Student: My target is a DUF4826 family protein from Aliikangiella, possibly just one domain of it: MSQQAQAEALSQEEAEAKIKRWNQEEFVKIQKFCQSQGVQIKGLKQNMCQCLPPVIGVWYIQSATKGEDYWVISGDFPTDLANASVAKNAREALRYFSMSWQIKAANLEDALAEGKIQLNDKETQQKFAKDLVEKAEKLYVISHDEKLWAQVGLKLS

The starting minibinder is: MEEIDELFDELIEEIFKLFGSENGKDLIKDLIKKLKKIRKKNPKFFKQFVRVLRRLIKKFGKEISPEDLIEAFAIFLEAFE

In silico complex, binder last:
């Protein structure tokens, strides 16, 4: 085995270890989030999941409650969950979360304008709404990246 | 009220402008039916939904095909129910 081939094998092993560690850390993060929402993860349907380390994970989880499955999003995005019925696949789930977050942000913007928010700081809530729109728009762009989804055979239809 | 009806008409005009006359006619009809139901059932949600759709059309309409935009809307509307 050449020294170049040996060095390349070690570098690939290091990359695979980083991906595995990211997956493990993200899974712990989604477990804690789901638990805070009253959902205990009992399994994953891995063929439904699509993860793009270190940017985004789209998880299809099976909860401890029979017949209650969920989509979960994580990564450089707010962690969130939705009933499995909102989308047929990970690509559609991303589009669902994008739209859901934009509606939430619009409702928050209106509540702030109407003076109905009594939380800590108006400025903080305005920034949260703006950040949520920005993240939602990034999800929208990702969900429409045909090169990305062609690799896994998920078309927008 | 009358504001909601105007928002609906404006959105429909924008959608037709994006598609031109011949593409996606059946998809547009289906979307209109779904939008009419939501406008009647939940006008507050309808107002926010229209606002979001117009924002997406303005920002991404040149980069994403009209068919992809309508499919995204249809998926989200199905999940609403």
């Amino acid at each position: 085995m050449s020294q170049q081939a040996q060095a390349e094998a070690l570098s690939q092993e290091e990359a695979e270890a980083k991906i595995k560690r990211w997956n493990q850390e993200e899974f712990v993060k989604i477990q804690k989030f789901c638990q805070s929402q009253g959902v205990q993860i009992k399994g994953l349907k891995q063929n439904m999941c699509q993860c793009l380390p270190p940017v985004i994970g789209v998880w299809y989880i099976q909860s401890a409650t029979k017949g209650e499955d969920y989509w979960v999003i994580s990564g450089d995005f707010p962690t969130d969950l939705a009933n499995a019925s909102v989308a047929k696949n990970a690509r559609e789930a991303l589009r669902y979360f994008s739209m859901s977050w934009q509606i939430k942000a619009a409702n928050l913007e209106d509540a702030l304008a109407e003076g109905k928010i009594q939380l800590n700081d108006k400025e903080t809530q305005q920034k949260f709404a703006k950040d949520l729109v920005e993240k939602a728009e990034k999800l929208y762009v990702i969900s429409h990246d045909e090169k990305l989804w062609a690799q896994v055979g998920l078309k927008l239809s | 009220m009358e504001e909601i009806d105007e928002l609906f008409d404006e959105l429909i005009e924008e959608i037709f402008k994006l598609f031109g006359s011949e593409n996606g006619k059946d998809l547009i009809k289906d979307l209109i039916k779904k939008l009419k139901k939501i406008r009647k059932k939940n006008p507050k949600f309808f107002k926010q939904f229209v606002r979001v759709l117009r924002r997406l059309i303005k920002k991404f309409g040149k980069e994403i095909s009209p068919e992809d935009l309508i499919e995204a809307f249809a998926i989200f509307l199905e999940a609403f129910e």

Where do they meet?

Tutor: The binder's third and fourth helices lie against a mostly helical site. There the target offers hydrophobic surface at Y96, M99, I103 and Y140, along with charges at R95, E109, D110 and E137. All structures and changes in binding here are predictions, not measurements.

Student: Binder L56 packs on target Y140, and loop residue I64 on Y140 and H144. Where does the candidate L56E/I64D stand against the starting design, our parent sequence?

Tutor: Behind it in predicted binding, with no reliable pose. Acids probably make poor partners for that aromatic surface, though either swap could be responsible.

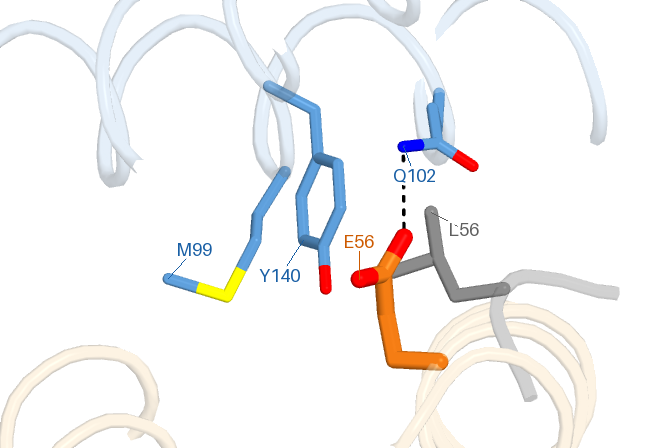
L56E near target M99, Q102 and Y140, with the old side chain gray, the new one orange and target residues blue. Here and below, any dashes link polar atoms that lie close in one sampled model; the text goes by what most predictions agree on, which may be fewer bonds.

Student: In helix four, binder D68 grazes target H144, and I75 rests on E92. Would D68N/I75Y hurt binding?

Tutor: No, likely no real effect. N68 touches target L156, while Y75 packs on V86 and A87 and hydrogen-bonds to the backbone from V86 through K88. These new contacts bring no clear gain, so the parent stays.

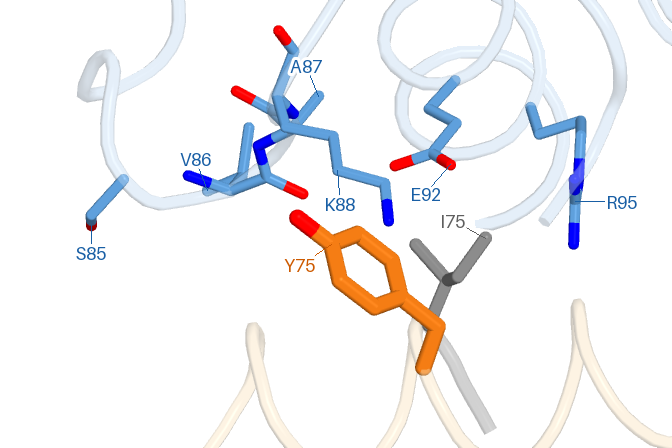
I75Y with target V86, A87, K88 and E92.

Student: Binder E71 only brushes target S157, as D68 does H144. With D68I/E71Y, would binding get stronger?

Tutor: No, it is predicted to weaken, and no convincing complex emerges. Losing both acids may matter, but the original contacts are too faint to explain it.

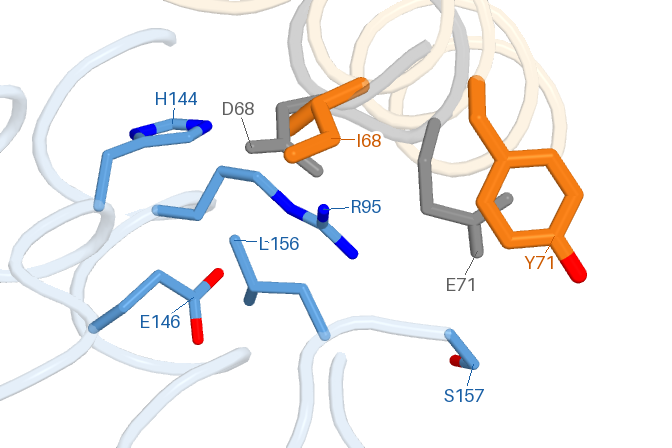
D68I/E71Y with target R95, H144, L156 and S157.

Student: Binder R51, in helix three, forms salt bridges with target E109 and D110. Does R51W make a weaker binder?

Tutor: Yes, weaker in the prediction, with the pose left uncertain. Tryptophan is bulky and neutral, so it presumably cannot stand in for a positive charge beside those acids.

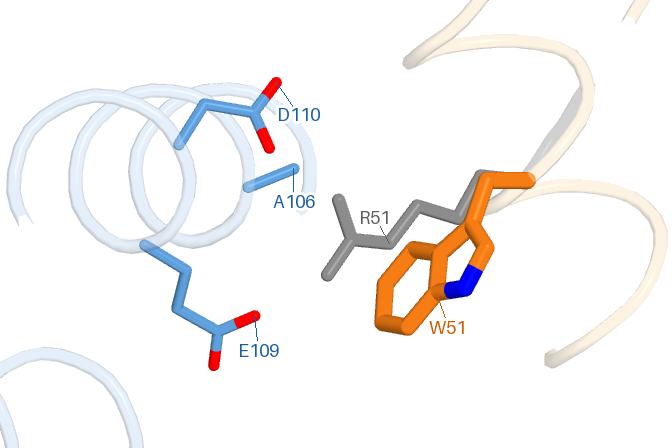
R51W with target A106, E109 and D110.

Student: Binder R39, in helix two, has no consistent contact with the target. How does R39K compare with the parent?

Tutor: Its predicted affinity matches closely. Lysine keeps the charge and makes no lasting contact either, which probably explains it. We keep R39.

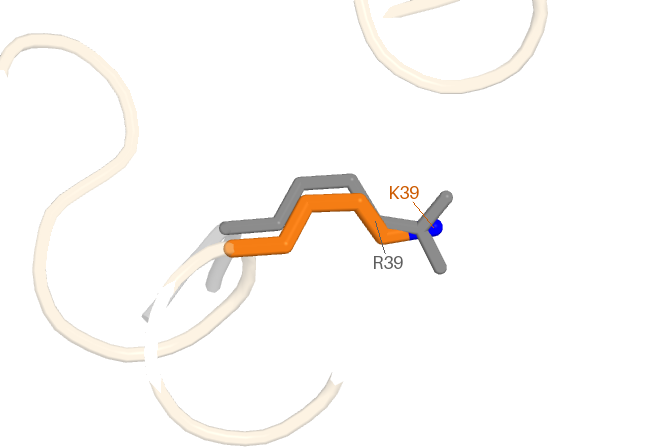
R39K, with no target residue near enough to draw.

Student: I need a binder at least as good as the parent. Does R51E, at the position bridging target E109 and D110, clear that bar?

Tutor: No, it is predicted to fall short, without a dependable pose. Glutamate would face acids of its own charge. Together with R51W, this suggests the site wants a positive partner.

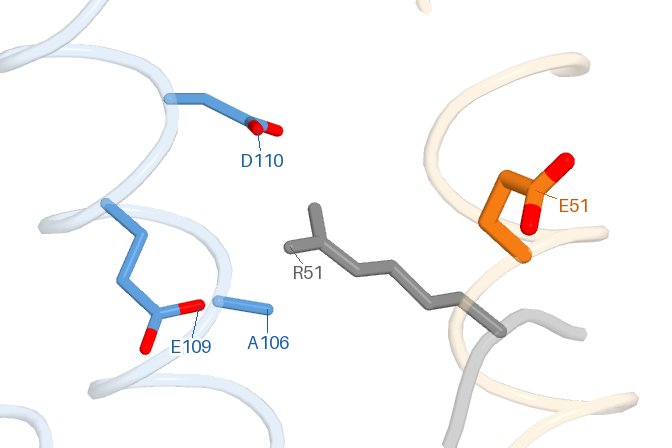
R51E with target A106, E109 and D110.

Student: One turn along, binder R55 also forms a salt bridge with target E109. Where does R55W stand?

Tutor: Behind the parent in computed binding, and it finds no clear placement on the target. The lost charge pairing is a likely cause, perhaps compounded by the bulky ring.

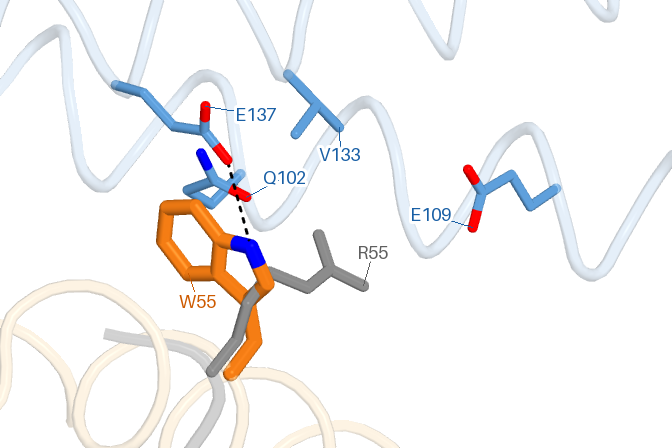
R55W with target Q102, E109, V133 and E137.

Student: Back to binder L56, lying against target Y140. Would L56M hurt?

Tutor: No, it is predicted to help greatly, and it becomes the parent sequence. M56 keeps Y140 and also reaches Q102. Target M99 now meets binder A72 instead of F49 and V52. Methionine's flexible, unbranched chain probably fits better while remaining hydrophobic.

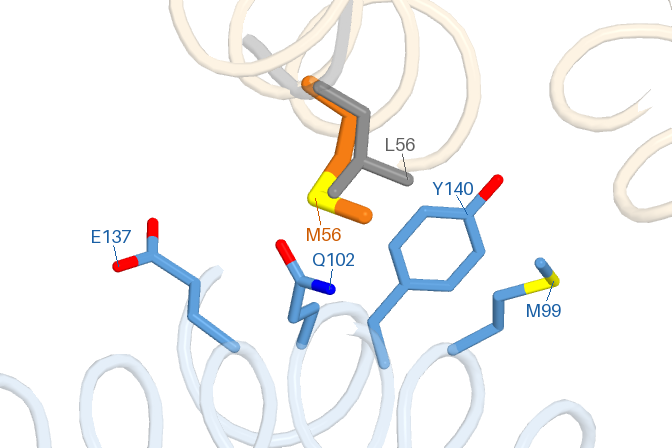
L56M with target M99, Q102, E137 and Y140.

Student: Binder K59, in helix three, packs on target E137 and forms a salt bridge with it. Would adding K59G strengthen binding?

Tutor: No, predicted binding weakens sharply, and no trustworthy pose remains. Glycine removes both packing and charge, and it tends to destabilize helices. Any of these could contribute.

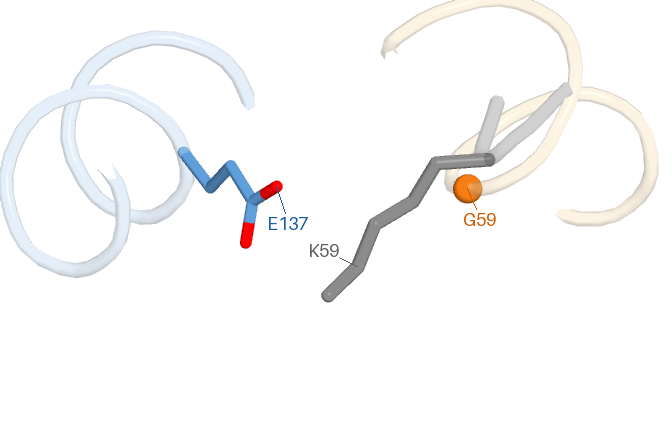
K59G with target E137.

Student: Binder A79, late in helix four, makes only slight contact with target Y96. Does A79I make a weaker binder?

Tutor: No, a stronger one by prediction, so it joins L56M in the parent. I79 packs on target Y96, M99 and S100, apparently filling space that alanine leaves empty. Elsewhere, binder Q48 gains a hydrogen bond to target N107, although K59 loses its salt bridge and I64 its packing.

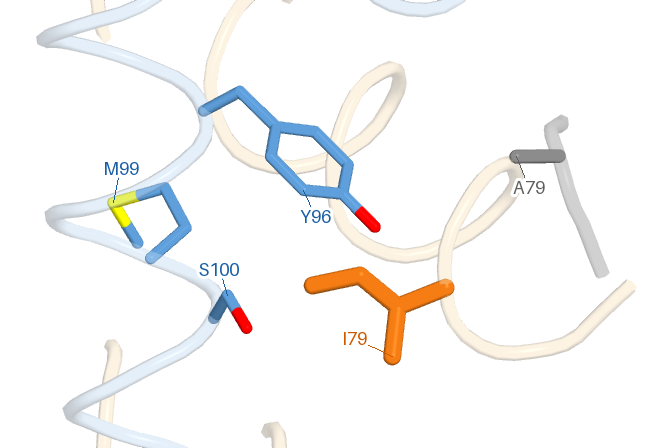
A79I with target Y96, M99 and S100, the old binder overlaid on the new pose.

Student: Binder R55 now touches target V133 as well as pairing with E109. How does R55Y compare?

Tutor: Its predicted affinity falls short of the parent's. Y55 packs on and hydrogen-bonds to target E137, but the E109 bridge is gone. With both aromatics faring worse here, the positive charge seems to matter.

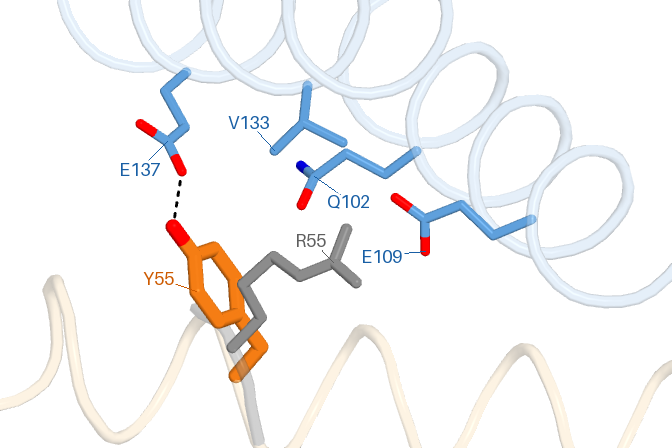
R55Y with target Q102, E109, V133 and E137.

Student: Binder A72, in helix four, sits against target M99. Is A72E at least as good as the parent?

Tutor: Yes, it is predicted to surpass it, and we carry it forward. E72 packs on target R95 and Y140, forms a salt bridge with R95, and hydrogen-bonds to Y140 and H144. Binder E71 gives up its own bridge to R95. Glutamate at 72 seems well placed to satisfy these polar groups.

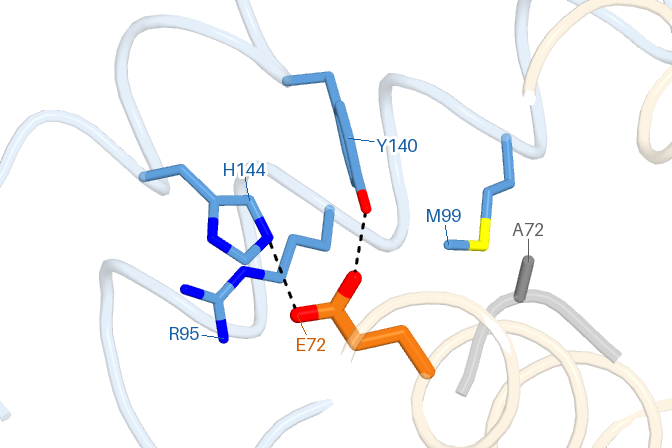
A72E with target R95, M99, Y140 and H144.

Student: With binder E72 engaging target R95, Y140 and H144, where does E72L stand?

Tutor: Behind the parent in modelled binding. Leucine packs on target M99 and Y140, and binder E71 pairs with R95 again, but that apparently cannot repay the loss of E72's polar bonds.

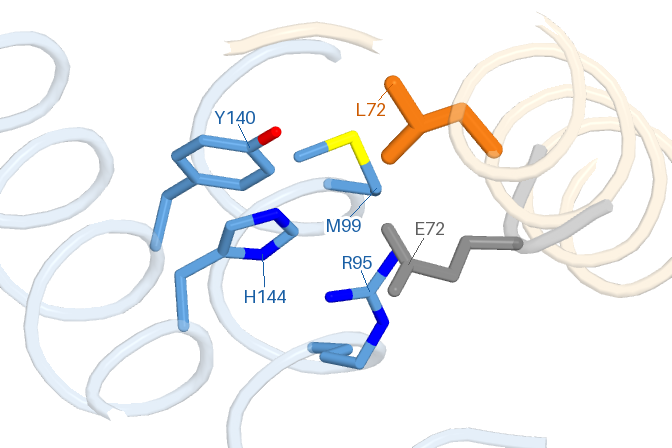
E72L with target R95, M99, Y140 and H144.

Student: Binder R51 bridges target E109 and D110, and V52 packs on Q102 and I103. Would R51K/V52I hurt?

Tutor: Yes, it's predicted to hurt. K51 and I52 keep the same partners, while binder M56 loses target Q102, F45 loses I103 and F73 loses M99. Other contacts appear, so the cause is unclear, and neither swap can be blamed alone.

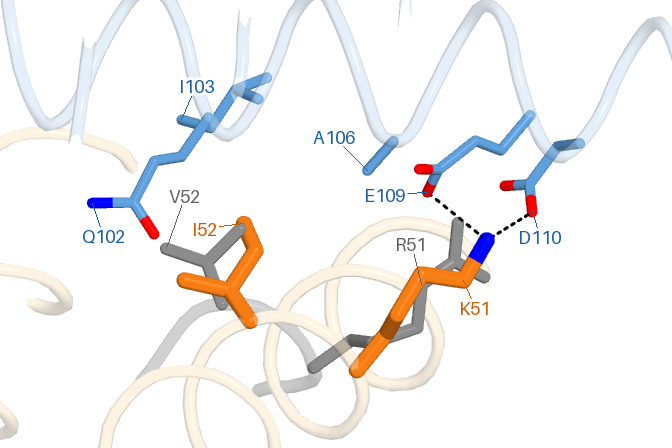
R51K/V52I with target Q102, I103, A106, E109 and D110.

Student: What about E72Q, replacing the binder glutamate that bonds to target R95, Y140 and H144? Would binding get stronger?

Tutor: No, it is expected to weaken greatly. Q72 still lies against R95, but without the salt bridge or hydrogen bonds. Since the shape is nearly unchanged, the charge looks important. Leucine may lose less because it offers hydrophobic packing in exchange.

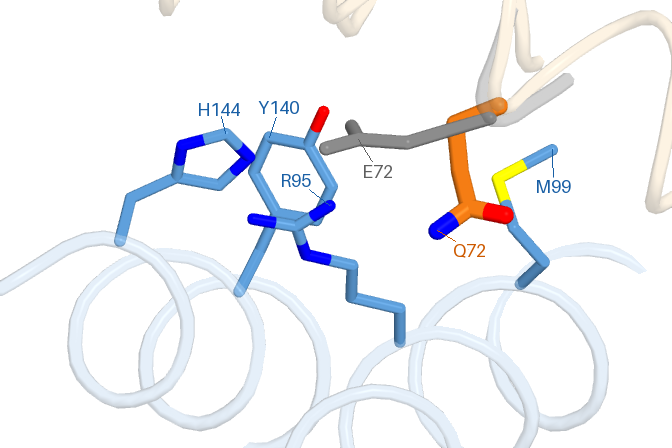
E72Q with target R95, M99, Y140 and H144.

Student: Binder V52 packs on target Q102 and I103, and F80, at the end of helix four, skims Y96. Does V52I/F80T make a weaker binder?

Tutor: No, a stronger one in the prediction, and it becomes the parent. I52 adds target M99 to its partners, and T80 packs on I103. The pair may fit this hydrophobic patch more snugly. But V52I also appears in the weaker R51K/V52I and never alone, so neither swap gets individual credit.

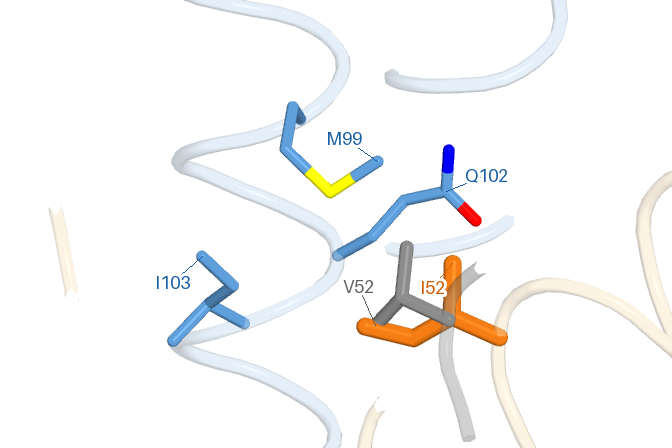
V52I with target M99, Q102 and I103.

Student: Which design is best overall?

Tutor: The one carrying V52I/L56M/A72E/A79I/F80T, with a confidently modelled interface and far better predicted binding than the start: MEEIDELFDELIEEIFKLFGSENGKDLIKDLIKKLKKIRKKNPKFFKQFVRILRRMIKKFGKEISPEDLIEEFAIFLEITE

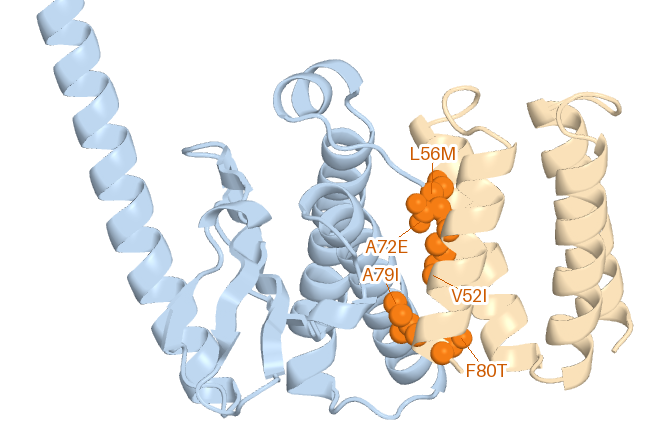
The final complex, with the target pale blue, the binder pale orange and the changed side chains as orange spheres.

Student: So what does this target want from a binder?

Tutor: The predictions favor a hydrophobic center flanked by complementary charges. Binder I52, I75, F76 and I79 cover the patch around target Y96, M99 and I103, with T80 alongside, and isoleucine suits 79 better than alanine. Methionine at 56, preferred over leucine, joins F60 against target Y140.

Around that center, they favor arginine at binder 51 for target E109 and D110, arginine at 55 for E109, and lysine at 59 against E137. Binder Q48 supplies hydrogen bonds to target N107 and D110. Position 72 wants glutamate, whose salt bridge to target R95 persists in the final model even though its hydrogen bonds to Y140 and H144 do not.

The predictions argue against aromatics at 51 or 55, an acid at 51, glycine at 59, a neutral replacement for E72, and acids at 56 and 64 together.